# Improving a minibinder against a cupin domain protein, one mutant at a time

The target was a cupin domain-containing protein from Streptomyces spinoverrucosus, possibly one domain of the full protein. Cupins share a barrel-like fold built from beta strands.

Target: MAPYAELSMSGYHGPNIKNISLRMMVDQLLGAQHHTVFVCEIAPKSGPGRAAKVHYHPFEEIYYFTSGGMRGTLDGKDEVIETGDLVWVGTDGTHGFVNERAEPACWVEVQSPIPPTSDAFFFPDDD

The binder was a 91-residue minibinder made largely of helices.

Starting design: HERRRKGPFLIRREDKNPPAALFAELLRMLANLDDSEGDDEEYRKLKDVAEELEEEIDKEVKEDPSEEFRRVFEIVRRLIEDLLRIFERRR

Folding the sequences together gives this model.
Amino acid sequence: MAPYAELSMSGYHGPNIKNISLRMMVDQLLGAQHHTVFVCEIAPKSGPGRAAKVHYHPFEEIYYFTSGGMRGTLDGKDEVIETGDLVWVGTDGTHGFVNERAEPACWVEVQSPIPPTSDAFFFPDDD
Amino acid sequence: HERRRKGPFLIRREDKNPPAALFAELLRMLANLDDSEGDDEEYRKLKDVAEELEEEIDKEVKEDPSEEFRRVFEIVRRLIEDLLRIFERRR
């Protein structure tokens, strides 16, 4: 059994985030007390049903894009994000992603503090 | 209530300041670690970059204390603390 979570995260595992796989690099199993760090990939042509819907949560994130690019909705503003870009998301900052390109997009993601549960994600358009 | 001051910020590749550039380098190194490799040299390089990053953050904190940047730098400092602890334990 691998010491890390599965390589895909449908769900956080639900209808709201799809087609994003991950590989954990740093978490509590290695001795981290404050962070998770993982590598993510979002599938090409991820469209409305295959993306991360706009959401927010009570923890911060930093993204560093390592290949490809995609469209992000960052606090209500659409941005084209490219390889080499950094995105910082503060507590309760709204963000969502869709990869409309033919190539996958990859990034390193840092979460701080360690997220309590998947229930900490809030999707404003669901309620 | 929303905390609008904590909105996402995008830093373009060409616009990184010294601590942001070092942080990107650190993350790239972490993403490229090989499963099969507990190579002391790779961890030493990570440690060196993390220590340099901490120095650059210290400089920036003294010069630009905006609340948003202080929070980002706190995240990065705690990440460095985690990484250095992990590195020491795996030696």
């Amino acid at each position: 059994m691998a010491p890390y979570a599965e390589l895909s995260m449908s769900g956080y595992h639900g209808p709201n985030i799809k087609n994003i796989s991950l590989r954990m690099m740093v978490d509590q199993l290695l001795g981290a007390q404050h962070h998770t760090v993982f590598v993510c990939e979002i599938a090409p042509k991820s469209g409305p049903g295959r993306a991360a819907k706009v959401h927010y949560h009570p923890f911060e994130e930093i993204y560093y894009f390592t290949s490809g690019g995609m469209r992000g909705t960052l606090d209500g503003k659409d941005e084209v994000i490219e390889t080499g870009d950094l995105v910082w998301v503060g507590t309760d900052g709204t963000h969502g992603f869709v990869n409309e390109r033919a190539e996958p997009a990859c990034w390193v993601e840092v979460q701080s503090p360690i997220p309590p549960t998947s229930d900490a994600f809030f999707f404003p358009d669901d309620d | 209530h929303e905390r609008r001051r904590k909105g996402p910020f995008l830093i373009r590749r060409e616009d990184k300041n010294p601590p942001a550039a070092l942080f990107a380098e650190l993350l790239r190194m972490l993403a490229n670690l090989d499963d099969s490799e507990g190579d002391d040299e790779e961890y030493r390089k990570l440690k060196d970059v993390a220590e340099e990053l901490e120095e650059e953050i210290d400089k920036e904190v003294k010069e630009d204390p905006s609340e948003e940047f202080r929070r980002v730098f706190e995240i990065v400092r705690r990440l460095i603390e985690d990484l250095l602890r992990i590195f020491e334990r795996r030696r």

The site combined several surfaces. Target residues I62, Y64, V108 and V110 formed a greasy patch on the strands, W88 offered a broad aromatic face, E79 and D85 carried negative charge, and the loop from G31 to H35 exposed polar backbone. In the starting design, a short binder strand paired its backbone with the target's W88 and L86 through F9 and I11. Helix 1 covered I62 and Y64, and helix 3 ran from W88 to the 31-35 loop. Every structure and outcome below is a model's computed opinion of the interface; nothing was measured at the bench.

Each mutant was built on the working design, the best so far, and replaced it only if predicted to be better.

1. Predicted affinity of the binder for the target following L79K+D82V, with the working design as reference, decreased sharply, so the working design stayed. Both residues sit on helix 3. L79 had rested against the target's H35 and V110, with a backbone hydrogen bond to H35, while D82 had used its side chain to hydrogen-bond H35 and the backbone of Q33, H34 and H35. The mutant gave no reliable placement, so its new contacts can't be read. A likely factor is lysine's charge beside greasy V110, though the two mutations were not separated.

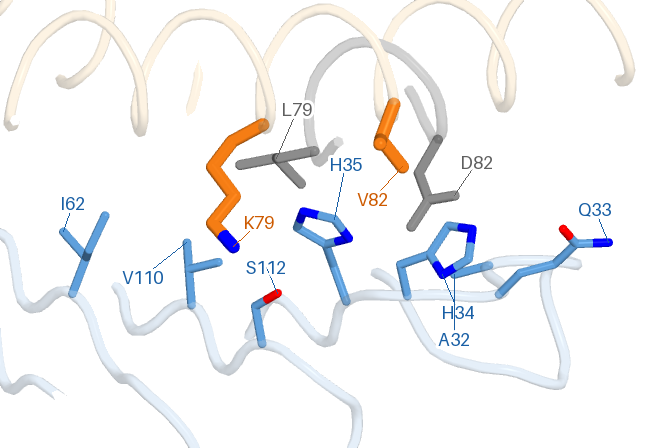
Close-up of L79K and D82V near the target's A32, Q33, H34, H35, I62, V110 and S112, with old side chains gray, new ones orange and target residues blue. Here and below, any dashes link polar atoms that lie close in one sampled model; the text goes by what most predictions agree on, which may be fewer bonds.

2. The way I see it, F9A+D82E was a predicted non-event for binding, and the working design was kept. On the binder strand, A9 kept the backbone pairing with the target's W88 but lost the ring's contact with it. On helix 3, E82 kept the hydrogen bonds of D82 and also rested against H35. Nearby, I75 lost its backbone hydrogen bond to H35, and R78 and R85 lost contact with H34 and Q33. The longer acid may have offset some of these losses, but the pair can't be untangled.

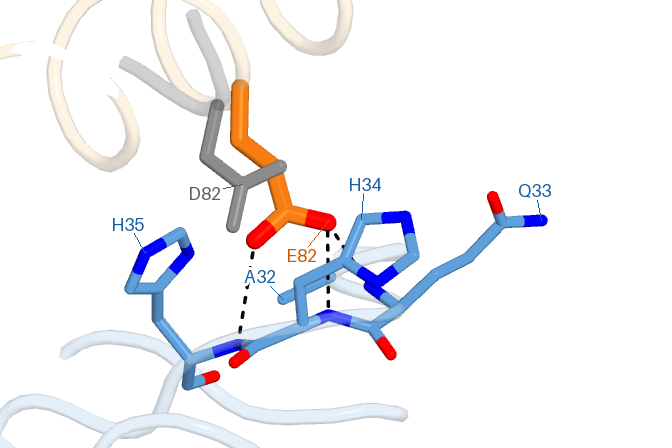
Close-up of D82E near the target's A32, Q33, H34 and H35.

3. Grafting L27E+L79P+R89F onto the working design was predicted to loosen its grip on the target by a wide margin, and the mutant was dropped. L27, on helix 1, had covered the target's Y64 and V108; E27 lay against M1 and V39 instead. On helix 3, P79 still met H35 and V110 and added V37, but lost the backbone hydrogen bond to H35. R89, near the end of that helix, had only grazed L30 and G31 of the target, and F89 held no lasting contact. An acidic charge replacing a greasy side chain at position 27 probably contributed.

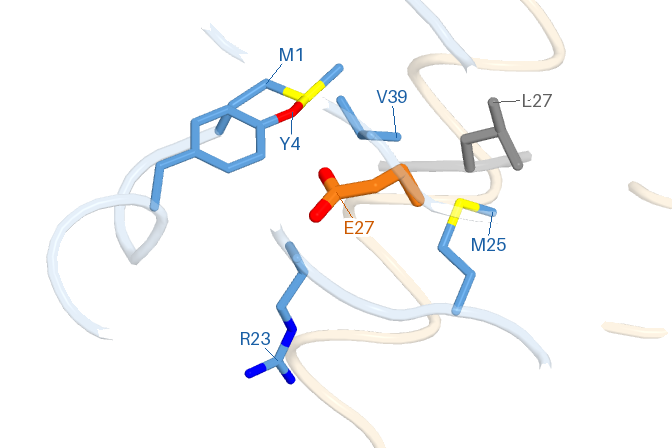
Close-up of L27E near the target's M1, Y4, R23, M25 and V39, with the old binder laid onto the new pose.

4. Next to the working design, the R28V+D82T+R89V mutant was predicted to bind the target about equally well, and it was not adopted. On helix 1, V28 settled against the target's Y64, which R28 had only brushed. On helix 3, T82 kept contact with A32 but lost every hydrogen bond D82 had made to the 33-35 stretch, and V89 lost the slight touch of R89 on L30 and G31. R85 also left Q33. The contacts don't explain why so many losses cost so little; the new greasy contact with Y64 may have helped.

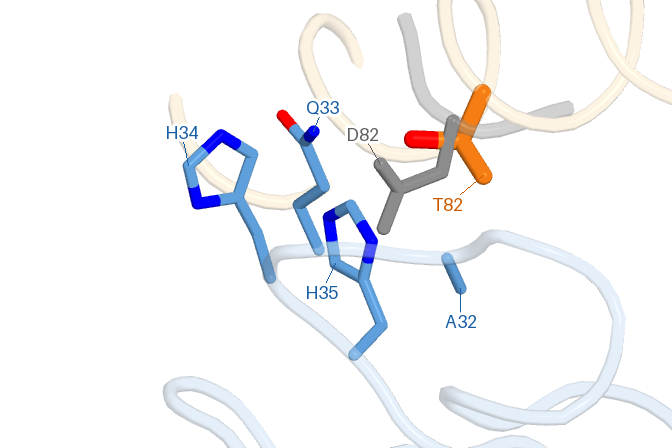
Close-up of D82T near the target's A32, Q33, H34 and H35.

5. Predicted affinity of the binder for the target following K16I+L27I+R89K, with the working design as reference, decreased, so nothing was carried forward. In the loop before helix 1, I16 grazed the target's G84 just as K16 had. On helix 1, I27 stayed against V108 but lost Y64. On helix 3, K89 gave up the faint contact R89 had made with L30 and G31. The lost greasy contact with Y64 is a plausible cause, though not an isolated one.

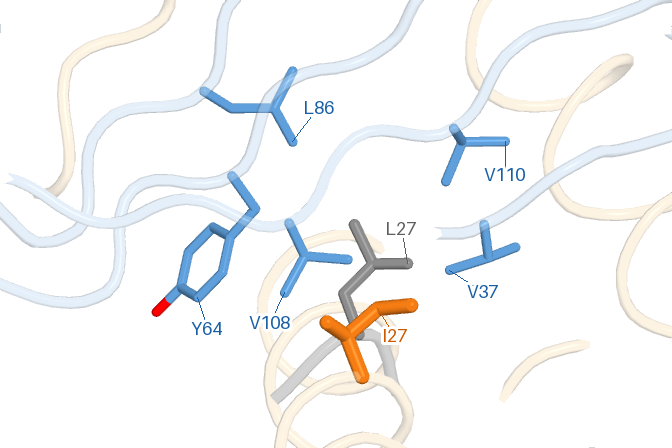
Close-up of L27I near the target's V37, Y64, L86, V108 and V110.

6. The way I see it, F9E+R13Y was a predicted loss for binding, and the working design stood. E9, on the strand, kept its backbone pairing with the target's W88 but lost the side-chain contact. In the loop that follows, R13 had rested on G84 and made a backbone hydrogen bond to D85; Y13 only skimmed G84. The neighboring R12 gained contact with D85 but lost its salt bridge with E79. A charged side chain is probably a poor substitute for an aromatic ring beside W88.

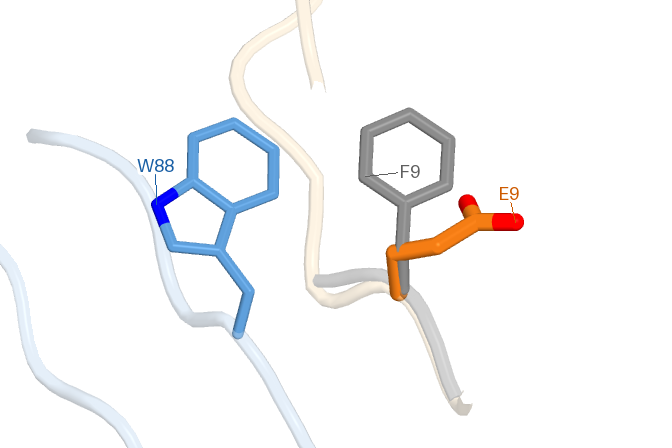
Close-up of F9E near the target's W88.

7. Grafting I11A+V72I+R85S onto the working design was predicted to leave its grip on the target about unchanged, so the design was not updated. On the strand, A11 kept the backbone pairing with the target's L86. On helix 3, I72 lay against W88 as V72 had, while S85 lost both the hydrogen bond to the backbone of G31 and the contact with Q33. I75 also lost its backbone hydrogen bond to H35. R89 picked up a hydrogen bond to the backbone of G31, which may have partly made up for R85.

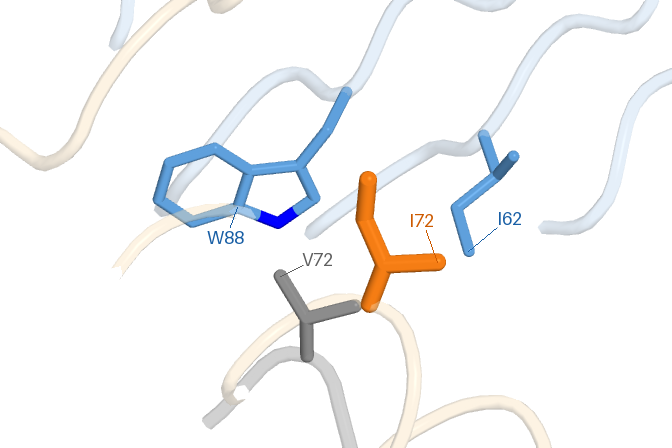
Close-up of V72I near the target's I62 and W88.

8. Next to the working design, the R12E+L79Y+I86V mutant was predicted to bind the target far worse, and it was set aside. R12, in the loop after the strand, had formed salt bridges with the target's E79 and D85 and a hydrogen bond to the backbone of V80; E12 merely grazed D85. On helix 3, Y79 touched H35 and V37 but lost V110 and the backbone hydrogen bond to H35, while V86 kept the contacts of I86 with L30, G31 and A32. The binder's own L30 reached M25, and R89 met G31. Repulsion between E12 and the target's acids is a likely contributor.

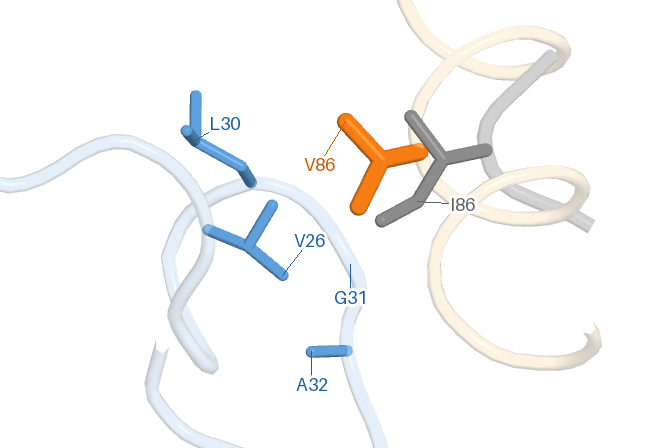
Close-up of I86V near the target's V26, L30, G31 and A32.

9. Predicted affinity of the binder for the target following F9N+L79A, with the working design as reference, decreased, and the earlier design was retained. N9, on the strand, kept both its backbone pairing and its side-chain contact with the target's W88. On helix 3, A79 still touched H35 but lost V110 and the backbone hydrogen bond, and I75 lost its own backbone hydrogen bond to H35. The binder's L30 gained V37, and D82 gained H35. Alanine's small size probably left V110 poorly covered, though the share due to F9N is unknown.

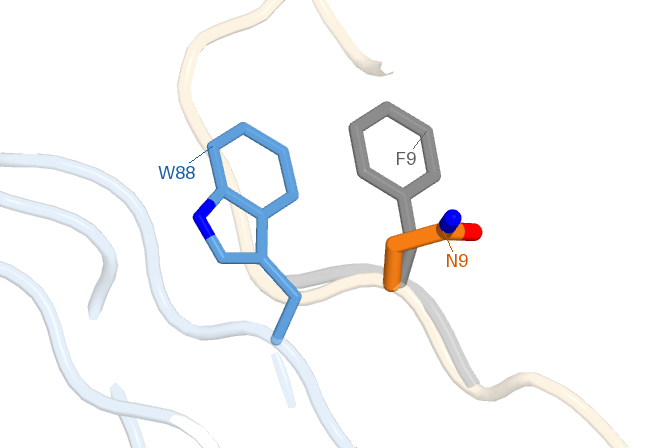
Close-up of F9N near the target's W88.

10. The way I see it, K16M+L27M was a predicted non-event for binding, and the working design did not change. In the loop, M16 moved from K16's light touch on the target's G84 to firmer contact with L86. On helix 1, M27 covered Y64 and V108 just as L27 had. Methionine is close to leucine in size and greasiness, which may be why position 27 accepted it.

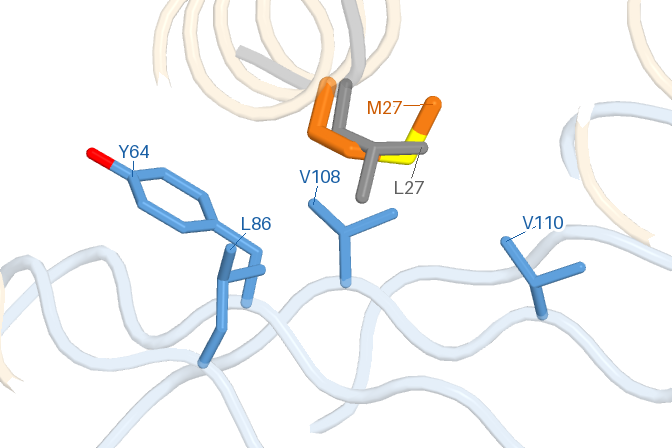
Close-up of L27M near the target's Y64, L86, V108 and V110.

11. Grafting R13Y+A20G+I75V onto the working design was predicted to loosen its grip on the target, so the mutant was not kept. In the loop, Y13 lay against the target's L86 but lost G84 and the backbone hydrogen bond to D85. On helix 1, G20 lost the slight contact A20 had made with L86. On helix 3, V75 kept I62 and the backbone hydrogen bond to H35 but lost E60 and S112. R78 left H34, while P8 gained T94 and R12 gained D85. Valine's smaller size may explain the thinner contact at position 75; the overall loss can't be assigned.

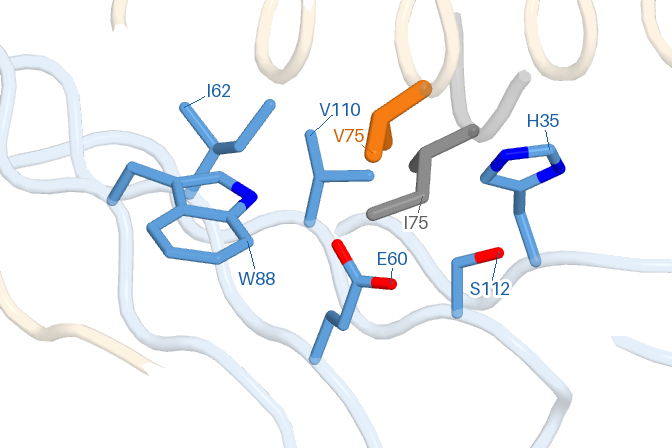
Close-up of I75V near the target's H35, E60, I62, W88, V110 and S112.

12. Next to the working design, the K6S+A24V+A31Y mutant was predicted to bind the target worse, and it went no further. In the leading loop, S6 lost K6's backbone pairing with the target's G90 and only brushed D75 and W88. On helix 1, V24 kept contact with Y64, while Y31 grazed R23 and M25, where A31 had lightly touched R23, V39 and V108. New contacts appeared too: a salt bridge from D34 to R23 and a hydrogen bond from R85 to Q33. Tyrosine may simply have been too bulky at position 31, but no mutation was tested alone.

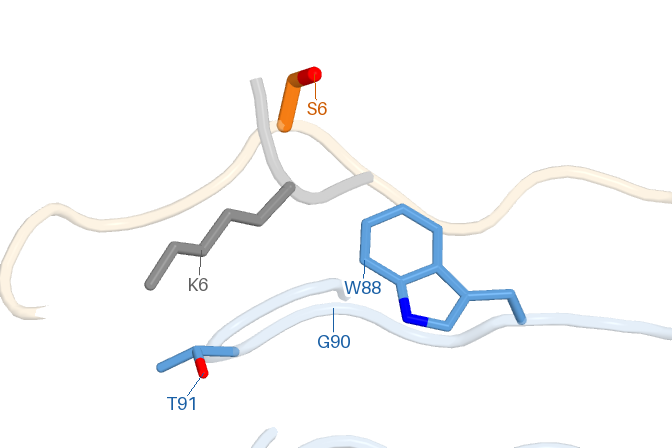
Close-up of K6S near the target's W88, G90 and T91.

13. Predicted affinity of the binder for the target following K6T+F9Y+F23Y, with the working design as reference, decreased, so the design stayed as it was. T6, in the leading loop, kept its backbone pairing with the target's G90 and added contact with W88. Y9, on the strand, kept both its pairing and its contact with W88, and Y23, on helix 1, stayed against I62. The contacts therefore don't account for the drop. One possibility is that the added hydroxyl groups suited these greasy surroundings poorly.

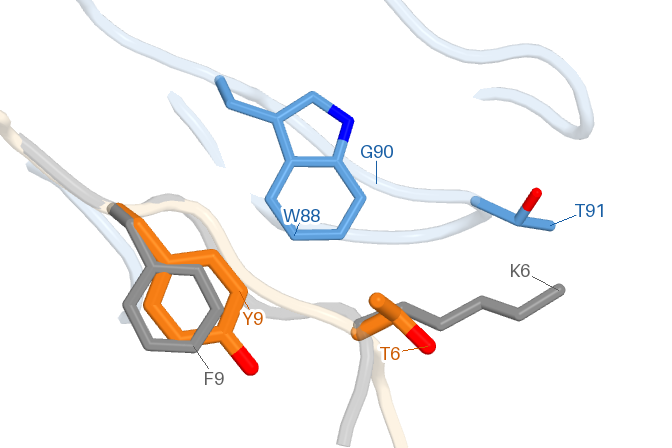
Close-up of K6T and F9Y near the target's W88, G90 and T91.

14. The way I see it, L10V+D35I was a predicted gain for binding, and both mutations entered the working design. V10, on the strand, kept contact with the target's D85 but gave up E79. D35, in the loop after helix 1, had held no lasting contact; I35 lightly touched M25, V26 and L30 of the target. R85 gained a hydrogen bond to Q33, while P8 lost G93. A greasy side chain plausibly suits that greasy trio better than an acid, though L10V may also have contributed.

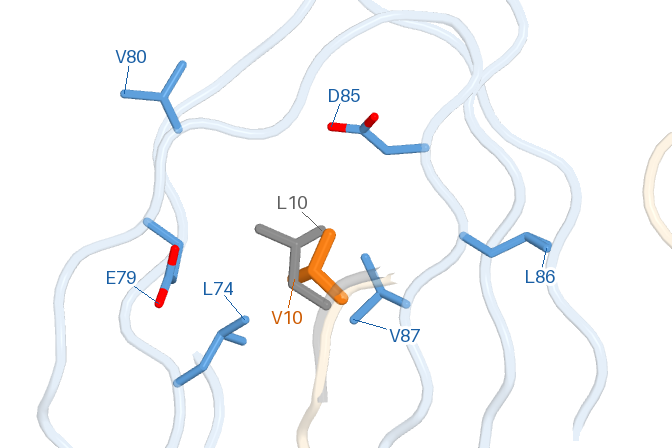
Close-up of L10V near the target's L74, E79, V80, D85, L86 and V87.

15. Grafting P8H+R13L+I86Y onto the updated working design was predicted to loosen its grip on the target, and none of the three was retained. In the leading loop, H8 kept L74 and D75 of the target, adding a hydrogen bond to D75, but lost V89. L13 met Y64 and L86 and paired its backbone with G84, losing the bond to D85. On helix 3, Y86 touched V26 and L30 but left G31. The whole binder shifted: G7 paired with G90, V10 met E79 and I11 met L86, while R28 left Y64. R12 lost its salt bridge with E79 and its hydrogen bond to the backbone of V80, and that lost charge pairing may have mattered most.

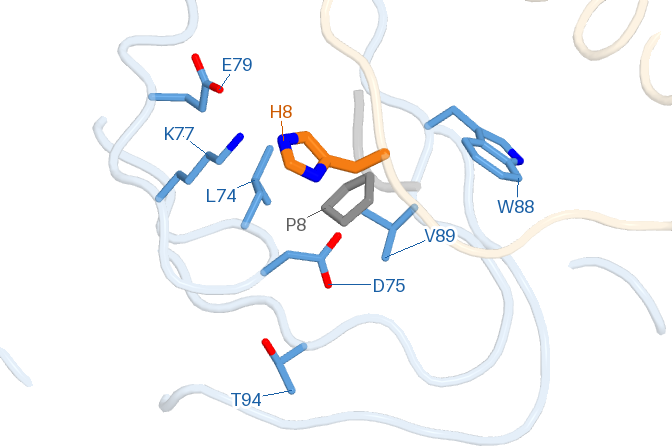
Close-up of P8H near the target's L74, D75, K77, E79, W88, V89 and T94.

16. Next to the working design, the V72I+R78S+D82E mutant was predicted to bind the target better, and all three mutations were carried forward. All lie on helix 3. I72 kept contact with the target's W88. S78 exchanged R78's contact with H34 for a hydrogen bond to H35. E82 kept the hydrogen bonds of D82 to H35 and to the backbone of Q33, H34 and H35, and also rested against H35. The binder's L30 gained V37 and L83 gained V26, while V10 lost D85, I75 lost its backbone hydrogen bond to H35 and R85 lost Q33. Glutamate's extra length may have helped it cover H35, but the gain belongs to the trio.

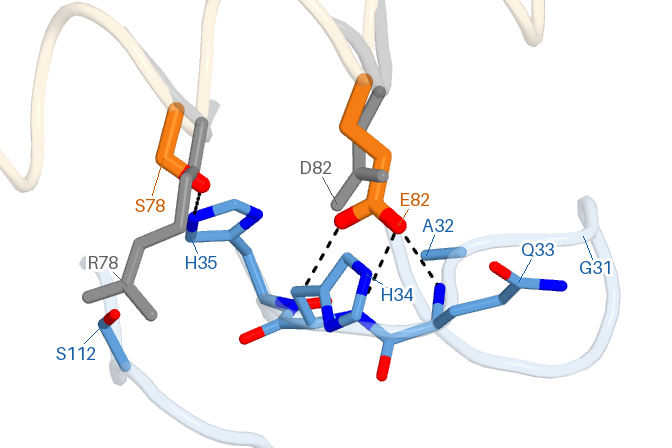
Close-up of D82E and R78S near the target's G31, A32, Q33, H34, H35 and S112.

17. Predicted affinity of the binder for the target following R13A+R71Q, with the working design as reference, was about maintained, so neither mutation was adopted. In the loop, A13 kept both the contact with the target's G84 and the hydrogen bond to D85. On helix 3, Q71 still lay against W88 but lost R71's salt bridge with E60. The bond to D85 comes from the backbone of residue 13, which probably explains why it survived the loss of the arginine side chain.

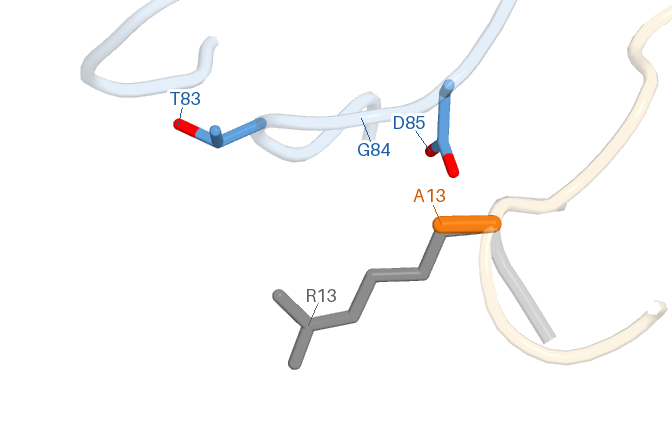
Close-up of R13A near the target's T83, G84 and D85.

18. The way I see it, K6R+I11V+F23Y was a predicted loss for binding, and the working design was left alone. R6, in the leading loop, rested against the target's W88 as K6 had. V11, on the strand, kept its backbone pairing with L86 but lost the side-chain contact, and Y23, on helix 1, stayed on I62 but also lost L86. P8 gained G93 and L27 gained V110. Reduced greasy cover over L86 is a reasonable suspect.

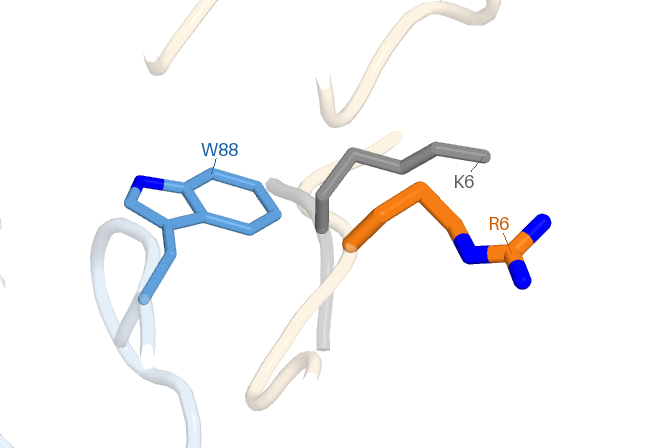
Close-up of K6R near the target's W88.

The best design overall was therefore the mutant from trial 16, which carried L10V, D35I, V72I, R78S and D82E. It was predicted to bind far better than the starting design.

Final design: HERRRKGPFVIRREDKNPPAALFAELLRMLANLDISEGDDEEYRKLKDVAEELEEEIDKEVKEDPSEEFRRIFEIVRSLIEELLRIFERRR

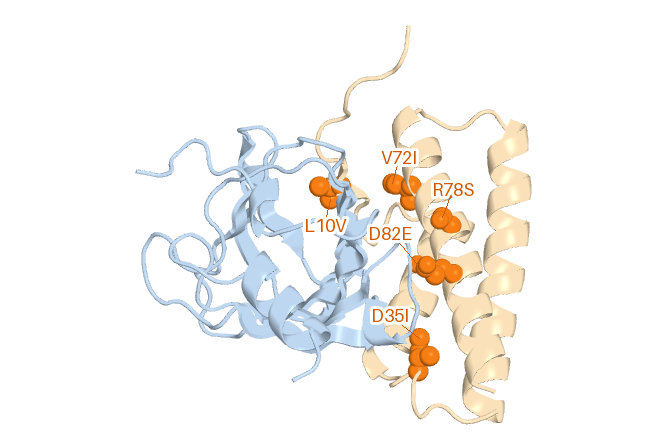
The whole final complex, with the target pale blue, the binder pale orange and the side chains that differ from the start shown as orange spheres.

What does this target want from a binder? The predictions favor a greasy core on the helices. Position 79 should stay leucine, against the target's H35 and V110: lysine, proline, tyrosine and alanine all appeared in weaker mutants, though never alone. Position 27 favors leucine and tolerated methionine, while glutamate and isoleucine came with losses. Phenylalanine is the safer choice at 23, since both mutants with tyrosine there fell back.

Around W88, phenylalanine at position 9 is favored. Alanine passed without clear cost alongside D82E, but glutamate, asparagine and tyrosine all sat in weaker mutants. Lysine at position 6 is also worth keeping, as serine, threonine and arginine each came with a loss.

Arginine at position 12 suits the acidic pair E79 and D85, and an acid there is best avoided. At position 13 the backbone seems to matter more than the side chain: alanine was tolerated, while tyrosine and leucine were not favored in their combinations. At position 82, glutamate is the favored way to engage the 31-35 loop, but threonine's near-neutral result warns against treating those hydrogen bonds as essential. Isoleucine at 35 and serine at 78 belonged to improved combinations, so their separate worth remains open.